# Designing a nanobody against a VapC toxin

Our target was a type II toxin-antitoxin system VapC family toxin from Mesorhizobium.

Target sequence: MYLLDTSIVSDVQRRLPKPTAWLASVDPASINLSVITLGEIERGSPSCTRSIPERGMRLDLWLRELRRDNADRILAVTEDVALSWGRISAGRTRGSADMLIAATAVVHDLILVTRNVADFDETGVTVLNPWTI

Starting nanobody, numbered sequentially along the chain: DVQLVESGGGLVQPGGSLRLSCAASGFTFSDYVMGWFRQAPGKEREFIGAISPGGSSTFYAVSEKGRFTISRDNSKNTLYLQMNSLRPEDTAVYYCAASEKGTVQGEYFDYWGQGTLVTVSS

Co-folded model of the target and the binder:
């Protein structure tokens, strides 16, 4: 069972070879997303739409399909996740979206799929980098 | 002292099944990613797969898909490898390993067992 980091979701949306091939090799039912990732993608959408309207429309459609196709595997920030986030963020200068995603993976015993493995050192999260497989 | 002790190896006929065990001590087993590796004579050590600390998420090397199953029992501090449909090319010394760094990618395992020999021969 996997949780995708926001950067990996973006890499797959852009159809980059290694993350896309990895995603094709796993059972779609084993893939989870954080509500934080949805928020991060949504945050980026208005700027893209103003600059390149056709691309912005594709991103909005893609996000809608992602949410629909994964509806029961989109994980919320629950009390347990928030407490885990507090524990793993101690000693860091910022509570970040990355640490909330890491906490979600720890609470659910998921493998966090990310290209930035070092960013999650000492968090207790289990990681996989599809770029180095 | 961290100790990982593999058992269950032996001689088995092609097409047979074998279950390997790895008894762990000297650390909080449930905090670690656990993995299985093997090394055939004259070859480099090969990653088989790994399992998350809670036991609910597994990652397998592509070459092992479908025949091998990794599991763990945290109440017994034991890691398992179920091997089915064994072939002569599965003959190797099998090692269990533990990762303090939390990766399933084979290159970050810190503690290793002594190995148990599996021979697949008619």
């Amino acid at each position: 069972m996997y949780l995708l980091d926001t950067s990996i979701v973006s890499d797959v949306q852009r159809r980059l070879p290694k993350p896309t091939a990895w995603l094709a090799s796993v059972d779609p039912a084993s893939i989870n997303l954080s509500v934080i990732t949805l928020g991060e993608i949504e945050r980026g959408s208005p700027s893209c739409t103003r600059s390149i309207p056709e691309r912005g429309m594709r991103l909005d459609l893609w996000l809608r399909e992602l949410r629909r196709d994964n509806a029961d595997r989109i994980l919320a920030v629950t009390e347990d996740v928030a407490l885990s986030w507090g524990r793993i963020s101690a000693g860091r200068t910022r509570g970040s979206a990355d640490m909330l995603i890491a906490a979600t993976a720890v609470v659910h015993d998921l493998i966090l799929v990310t290209r930035n493995v070092a960013d999650f050192d000492e968090t207790g999260v289990t990681v996989l980098n599809p770029w180095t497989i | 002292d961290v100790q990982l002790v593999e058992s269950g190896g032996g001689l088995v006929q092609p097409g047979g099944s074998l279950r390997l065990s790895c008894a762990a001590s000297g650390f909080t087993f449930s905090d670690y990613v656990m993995g299985w590796f093997r090394q055939a004579p004259g070859k480099e050590r090969e990653f088989i797969g790994a399992i998350s600390p809670g036991g609910s998420s597994t990652f397998y090397a592509v070459s092992e898909k479908g025949r091998f199953t990794i599991s763990r029992d945290n109440s017994k501090n034991t890691l398992y490898l179920q091997m089915n449909s064994l072939r002569p090319e599965d003959t190797a010394v099998y090692y269990c390993a533990a990762s303090e760094k939390g990766t399933v990618q084979g290159e970050y395992f810190d503690y290793w067992g002594q190995g148990t020999l599996v021979t697949v021969s008619s």

Every structure and every effect of a mutation here was predicted by computer rather than measured.

## The loops facing target Asp109 and Val127

The first candidate changed the binder's Pro53 to Asn, Gly54 to His and Thr103 to Phe. Pro53 had grazed target Asp109 and Thr126, the Gly54 backbone had hydrogen-bonded to that aspartate, and Thr103 to the target's Val127 backbone. With these mutations made, predicted recognition deteriorated sharply. No reliable pose emerged, so we could not single out a cause, and the start remained our baseline, the design to beat.

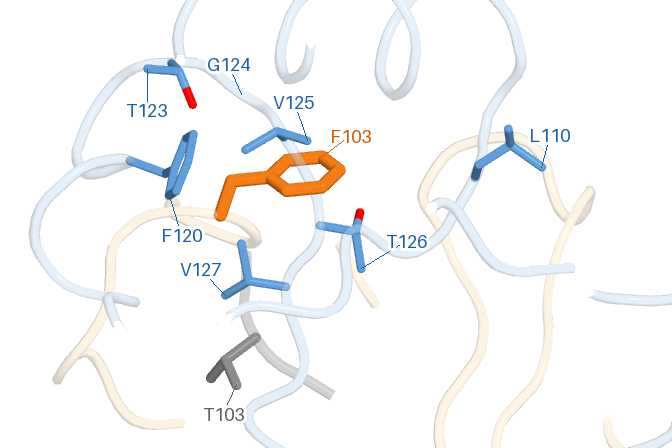
Thr103 to Phe overlaid on the baseline pose near target Thr126 and Val127, with the old side chain gray, the new orange and the target blue. Dashes in these pictures mark polar contacts in a single prediction; the discussion ignores those that don't recur across predictions.

Next came Val33 to Asn, Ser57 to Pro and Gly102 to Phe. Val33 had rested on target Thr126, Ser57 had hydrogen-bonded to the backbones of target Met1 and Asp109, and Gly102 had paired backbones with target Val127. Under this variant, the modelled interaction was strongly disfavoured. The binder's placement was uncertain, though proline would lack the serine's bonding groups.

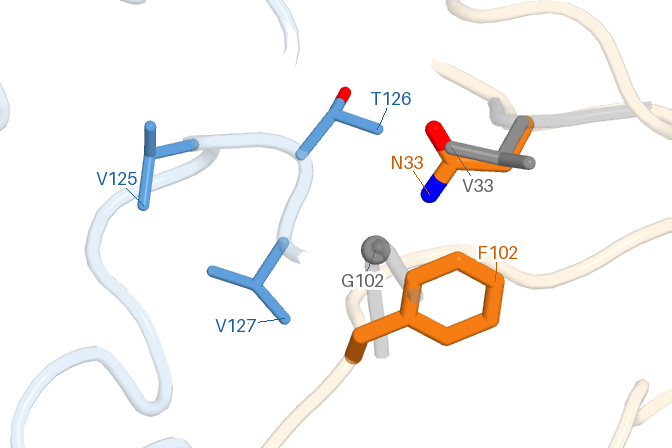
Gly102 to Phe and Val33 to Asn, overlaid near target Thr126 and Val127.

Another candidate took Val33 to Ile, beside target Thr126, and Ser57 to Arg, where serine had nestled against target Met1 and Ile111. After these mutations, the binder was expected to bind far more loosely. There was no trustworthy pose to inspect, but arginine may have been too long for that space.

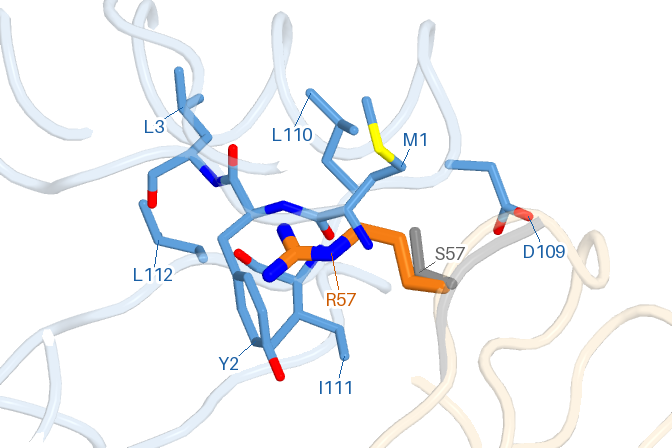
Ser57 to Arg, overlaid near target Met1, Asp109 and Ile111.

Then came Ser52 to Asn and Phe59 to Tyr. The serine had hydrogen-bonded to target Asp109, and the ring had lain against target Leu128 and Ile133. Relative to the baseline, the pair was predicted to be very detrimental to binding. The complex was poorly defined; perhaps asparagine bonded at the wrong angle, or tyrosine's hydroxyl sat badly among greasy neighbours.

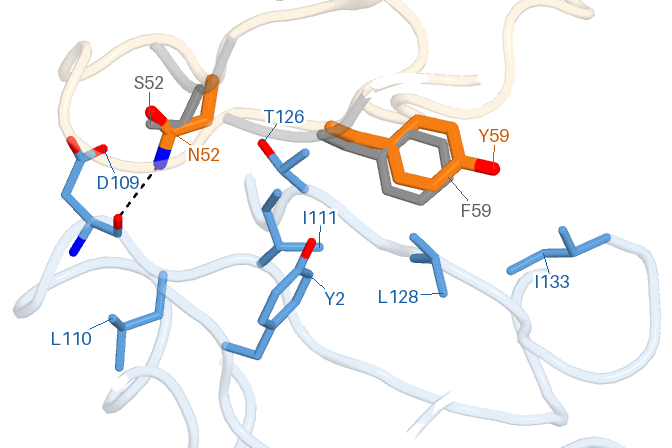
Phe59 to Tyr and Ser52 to Asn, with target Asp109, Leu128 and Ile133.

Ser52 to Gln and Thr103 to Val replaced two hydroxyl-bearing residues that had bonded to target Asp109 and Val127, respectively. With both made, computed recognition fell steeply. No dependable arrangement appeared, and losing either hydroxyl could have mattered.

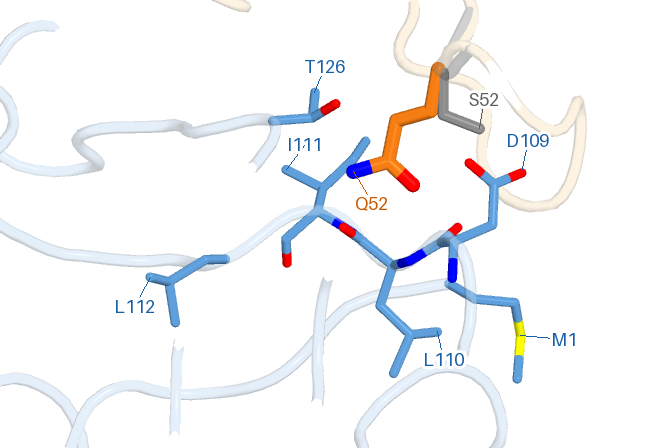
Ser52 to Gln, overlaid near target Asp109 and Ile111.

## Around target Asp121, Thr126 and Asp109

Consider Thr58 to Ala, Thr103 to Arg and Gln105 to Asn. Thr58 had brushed target Met1, Tyr2 and Ile111, and Thr103 had bonded to the target's Val127 backbone. Gln105 had touched target Leu128 and bonded to target Asn129 and Thr132. Under this variant, the predicted interaction was favoured, and all three mutations entered the baseline.

Arg103 lay along target Val117 and Val127 and formed a salt bridge with target Asp121, as did the binder's Lys101. Asn105 kept both hydrogen bonds, Ala58 stayed peripheral, and binder Val104 lost contact with target Ile111. Pairing positive charges with the aspartate plausibly helped, although no mutation was tested alone.

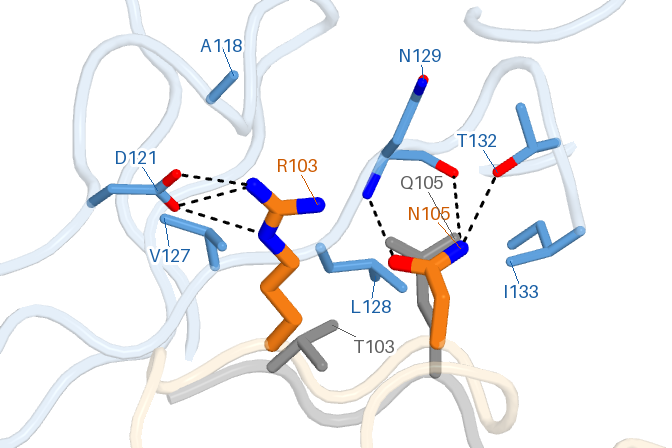
Gln105 to Asn and Thr103 to Arg, with target Asp121, Val127 and Thr132.

From there came Ser52 to Arg and Gly54 to Arg, both at contacts with target Asp109, and Arg103 to His, at the salt bridge. Afterwards, the binder was predicted to bind much more weakly. It could not be placed reliably. The arginines may have crowded the loop despite their complementary charge, and mostly neutral histidine would make a poor salt bridge.

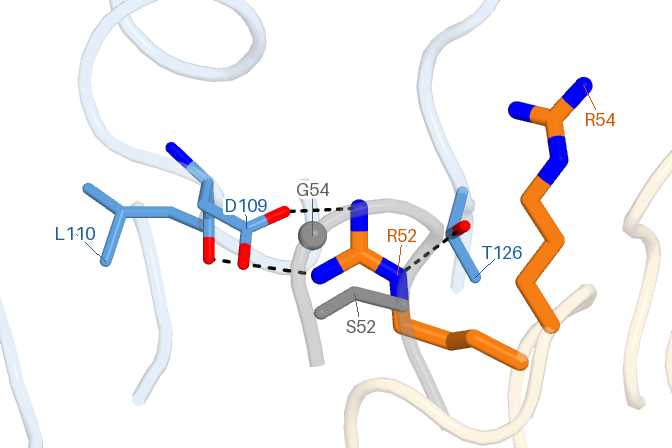
Ser52 to Arg and Gly54 to Arg, with target Asp109 and Thr126.

The next candidate combined Ser52 to Thr, Ser56 to Gly and Ala58 to Pro. Both serines had bonded to target Asp109, while the alanine had skimmed target Tyr2 and Ile111. The combination was computed to be about neutral for binding, and was not kept. Thr52 held its hydrogen bond and added packing against target Asp109, Ile111 and Thr126. Gly56, however, kept only a backbone bond, and binder Phe59 lost target Ile133, so gains and losses may have cancelled.

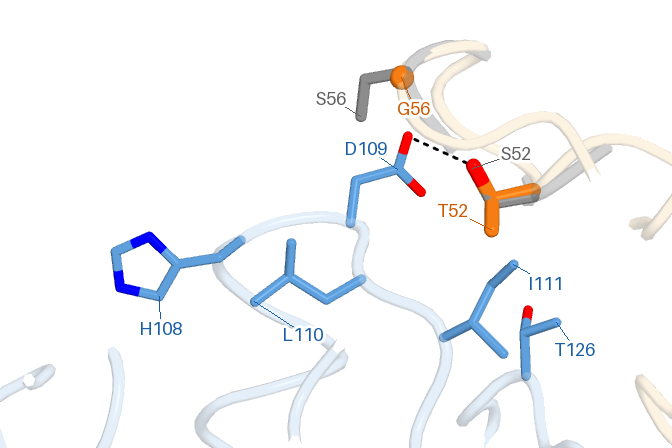
Ser52 to Thr and Ser56 to Gly, with target Asp109, Ile111 and Thr126.

What about Pro53 to Asn with Gly102 to Gln? Proline had lightly touched target Asp109 and Thr126, and glycine had paired backbones with target Val127. With these made, predicted recognition deteriorated greatly. Yet Asn53 bonded to target Thr126, and Gln102 kept the backbone pairing while reaching target Gly124. The contacts did not explain the loss.

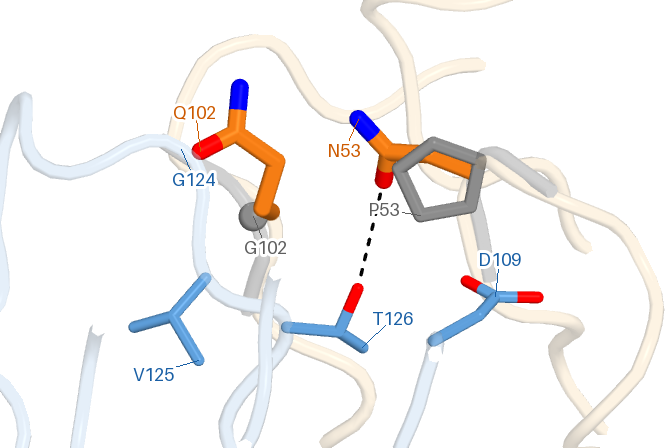
Gly102 to Gln and Pro53 to Asn, with target Gly124 and Thr126.

## The two ends of the target chain

We turned to Val33 to His and Asn105 to Met. Valine had leaned on target Thr126, and asparagine had bonded to target Asn129 and Thr132. Under this variant, the computed interaction was heavily disfavoured. With no convincing pose, histidine's bulk and the loss of asparagine's amide both remained suspects.

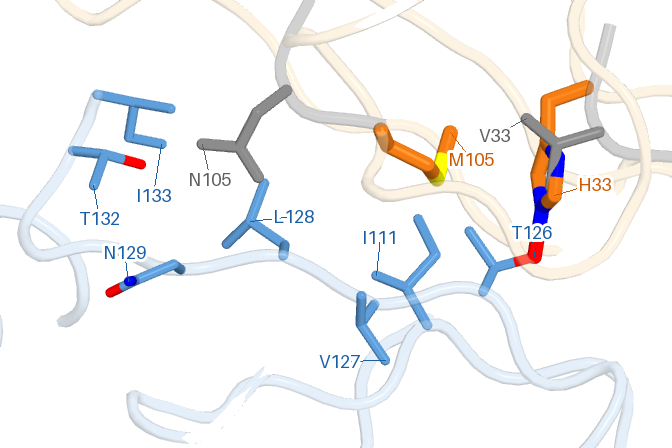
Asn105 to Met and Val33 to His, with target Thr126, Asn129 and Thr132.

Phe59 to Lys and Asn105 to Ser altered the ring covering target Leu128 and Ile133 and that same hydrogen-bonding asparagine. After them, the binder was expected to hold on far more loosely. Its position was unresolved, but a charge would plausibly be unwelcome on that hydrophobic patch.

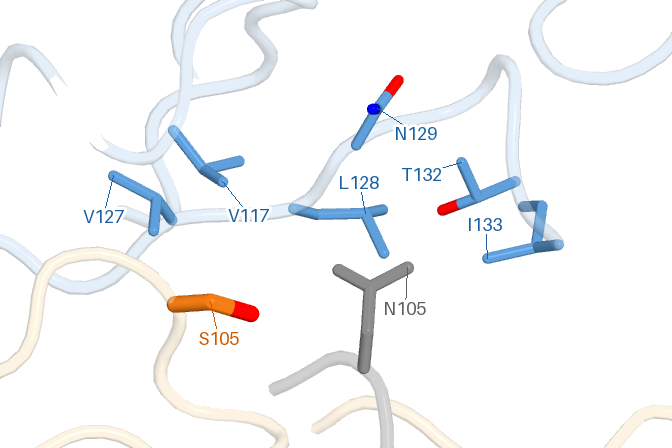
Asn105 to Ser, overlaid near target Asn129 and Thr132.

Asn105 to Ser returned with Ser56 to Asn and Ser57 to Met. The original serines had both bonded to target Asp109, and Ser57 also to target Met1. Against the baseline, this set was predicted to be highly detrimental. No clear pose formed, possibly because larger side chains disturbed the close fit around the aspartate.

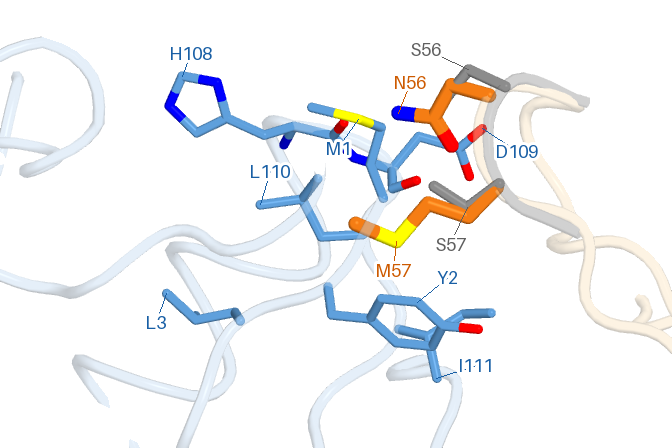
Ser57 to Met and Ser56 to Asn, overlaid near target Met1 and Asp109.

Then we had Ser57 to Thr, Arg103 to Lys and Val104 to Trp. Serine had sat against target Met1 and Ile111, arginine had bridged to target Asp121, and valine had touched target Leu128 while pairing backbones with target Val127. With all three made, modelled recognition worsened severely. The geometry was uncertain; tryptophan was the largest change, but the conservative swaps could not be cleared.

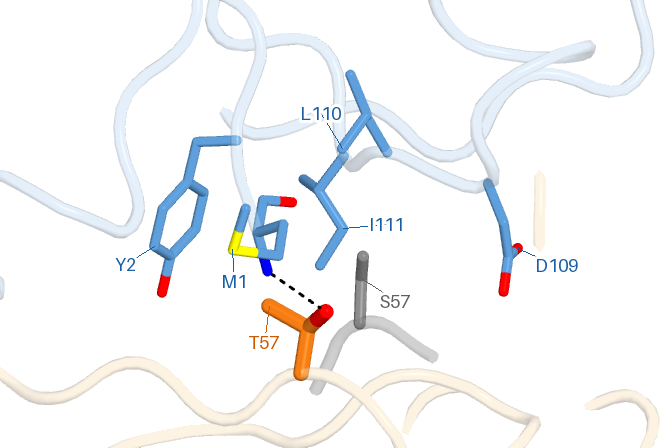
Ser57 to Thr, with target Met1, Asp109 and Ile111.

Ser52 to Met and Phe59 to Gly revisited the bond to target Asp109 and the ring on target Leu128 and Ile133. Under this variant, interaction was predicted to be strongly disfavoured. No settled pose resulted, perhaps because both a hydroxyl and a broad hydrophobic surface were gone.

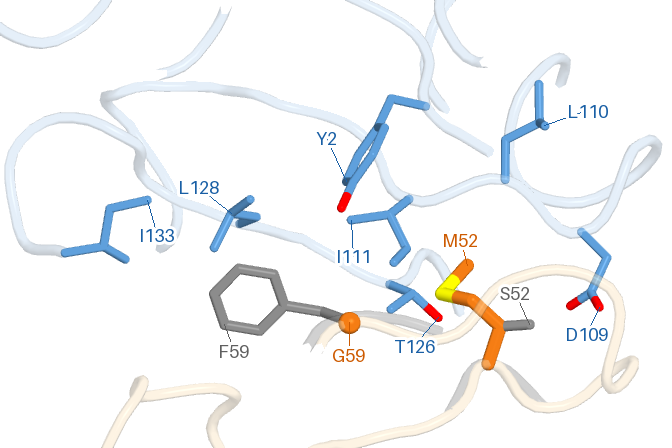
Ser52 to Met and Phe59 to Gly, overlaid near target Asp109 and Leu128.

## Target Gly124, Val125 and the rim of Asp109

Next were Ser52 to Thr and Gly102 to Leu, at residues that had hydrogen-bonded to target Asp109 and Val127, respectively. After these mutations, the binder was predicted to bind more tightly, and both joined the baseline.

Each position kept its bond. Thr52 also nestled against target Ile111 and Thr126, and Leu102 against target Gly124 and Val125. Binder Ser56 gained packing on target Asp109, and binder Val104 on target Ile111, although these two and Asn105 each lost a bond to the target's backbone. Added packing probably outweighed those losses, though the credit could not be divided between the mutations.

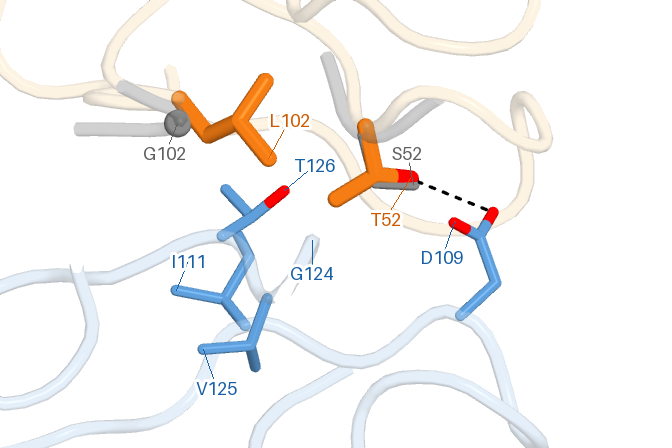
Gly102 to Leu and Ser52 to Thr, with target Asp109, Ile111, Gly124 and Val125.

Thr52 to Asn and Leu102 to Phe then changed those same contacts with target Asp109 and Gly124. Relative to the new baseline, they were expected to be very harmful to binding. No credible pose remained. Each replacement had appeared in an earlier losing candidate, suggesting, without proving, a poor fit.

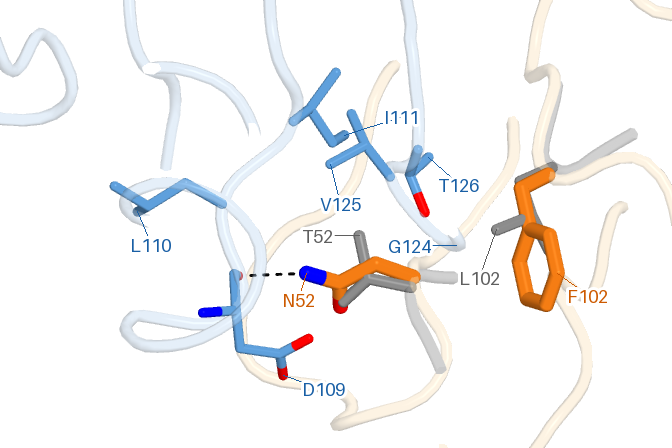
Leu102 to Phe and Thr52 to Asn, with target Asp109, Gly124 and Val125.

Another candidate carried Tyr32 to Phe, Ser56 to Gly and Ser99 to Asn. Only Ser56 had touched the target steadily, bonding to and pressing against its Asp109. With these made, predicted recognition deteriorated. Gly56 kept just its backbone bond, and the other new residues made no lasting contact. Binder Val104 and Asn105 regained hydrogen bonds, evidently without compensating, and Val104 left target Ile111.

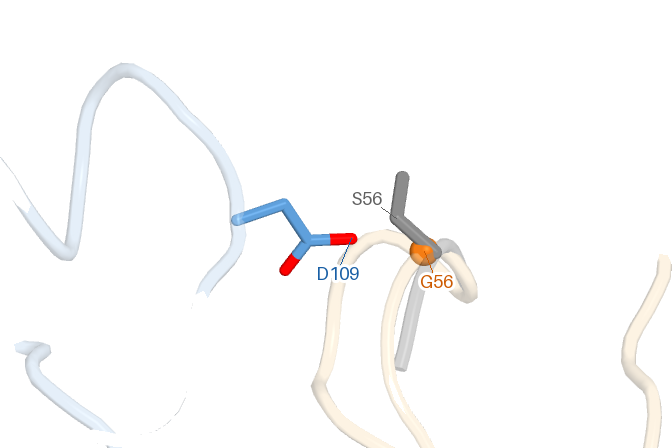
Ser56 to Gly, with target Asp109.

Ser56 to Gly and Ser99 to Asn also came with Asp31 to Thr, at another binder position without steady contact. Under this variant, the modelled interaction was disfavoured. Binder Val104 and Asn105 regained the same bonds, but Gly56 again held target Asp109 by backbone alone. The missing hydroxyl was a plausible cause, though Asn99 was shared too, and Gly56 had earlier appeared in a neutral candidate.

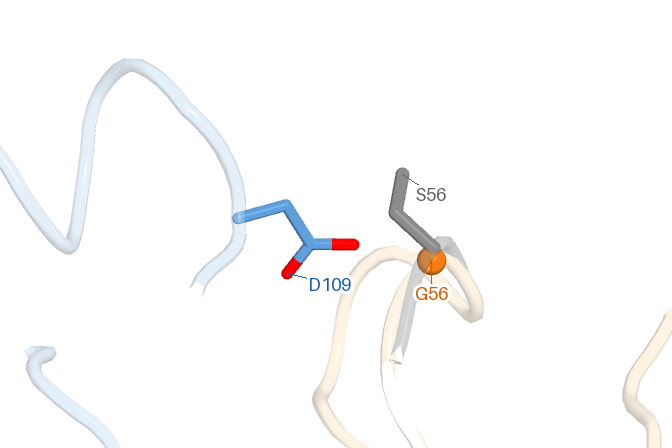
Ser56 to Gly, beside target Asp109.

## The whole interface

The best design carried Ser52 to Thr, Thr58 to Ala, Gly102 to Leu, Thr103 to Arg and Gln105 to Asn. It was predicted to bind far better than the start, with moderate confidence in its interface.

Final sequence: DVQLVESGGGLVQPGGSLRLSCAASGFTFSDYVMGWFRQAPGKEREFIGAITPGGSSAFYAVSEKGRFTISRDNSKNTLYLQMNSLRPEDTAVYYCAASEKLRVNGEYFDYWGQGTLVTVSS

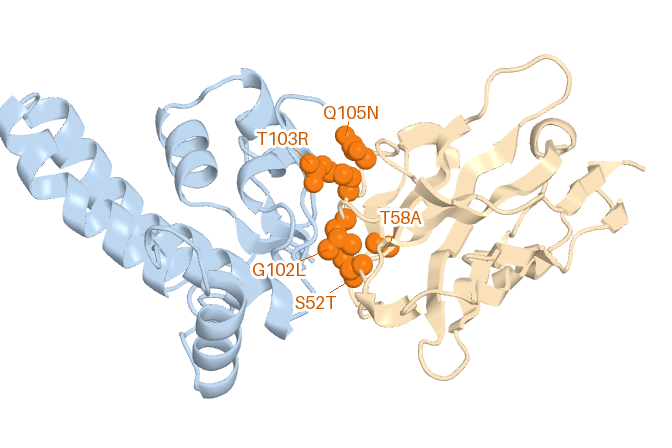
The final complex, target pale blue and binder pale orange, with mutated side chains as orange spheres.

So what did this target want? Around its Asp109, the predictions favoured a compact, hydrogen-bonding binder loop: threonine at 52, glycines at 54 and 55, and serines at 56 and 57. Along the target's Val127, they favoured backbone pairing from a leucine at binder position 102, flanked by Lys101 and Arg103 reaching target Asp121. The binder's hydrophobic Val33, Phe59 and Val104 together covered target Ile111, Thr126, Leu128 and Ile133.

The predictions argued against long side chains around target Asp109, replacing binder Val33, Ser57 or Phe59, and aromatic rings at binder positions 102 to 104. Because mutations always came in groups, those warnings remained inferences. What fared best was adding modest packing and complementary charge while keeping the loop around target Asp109 compact.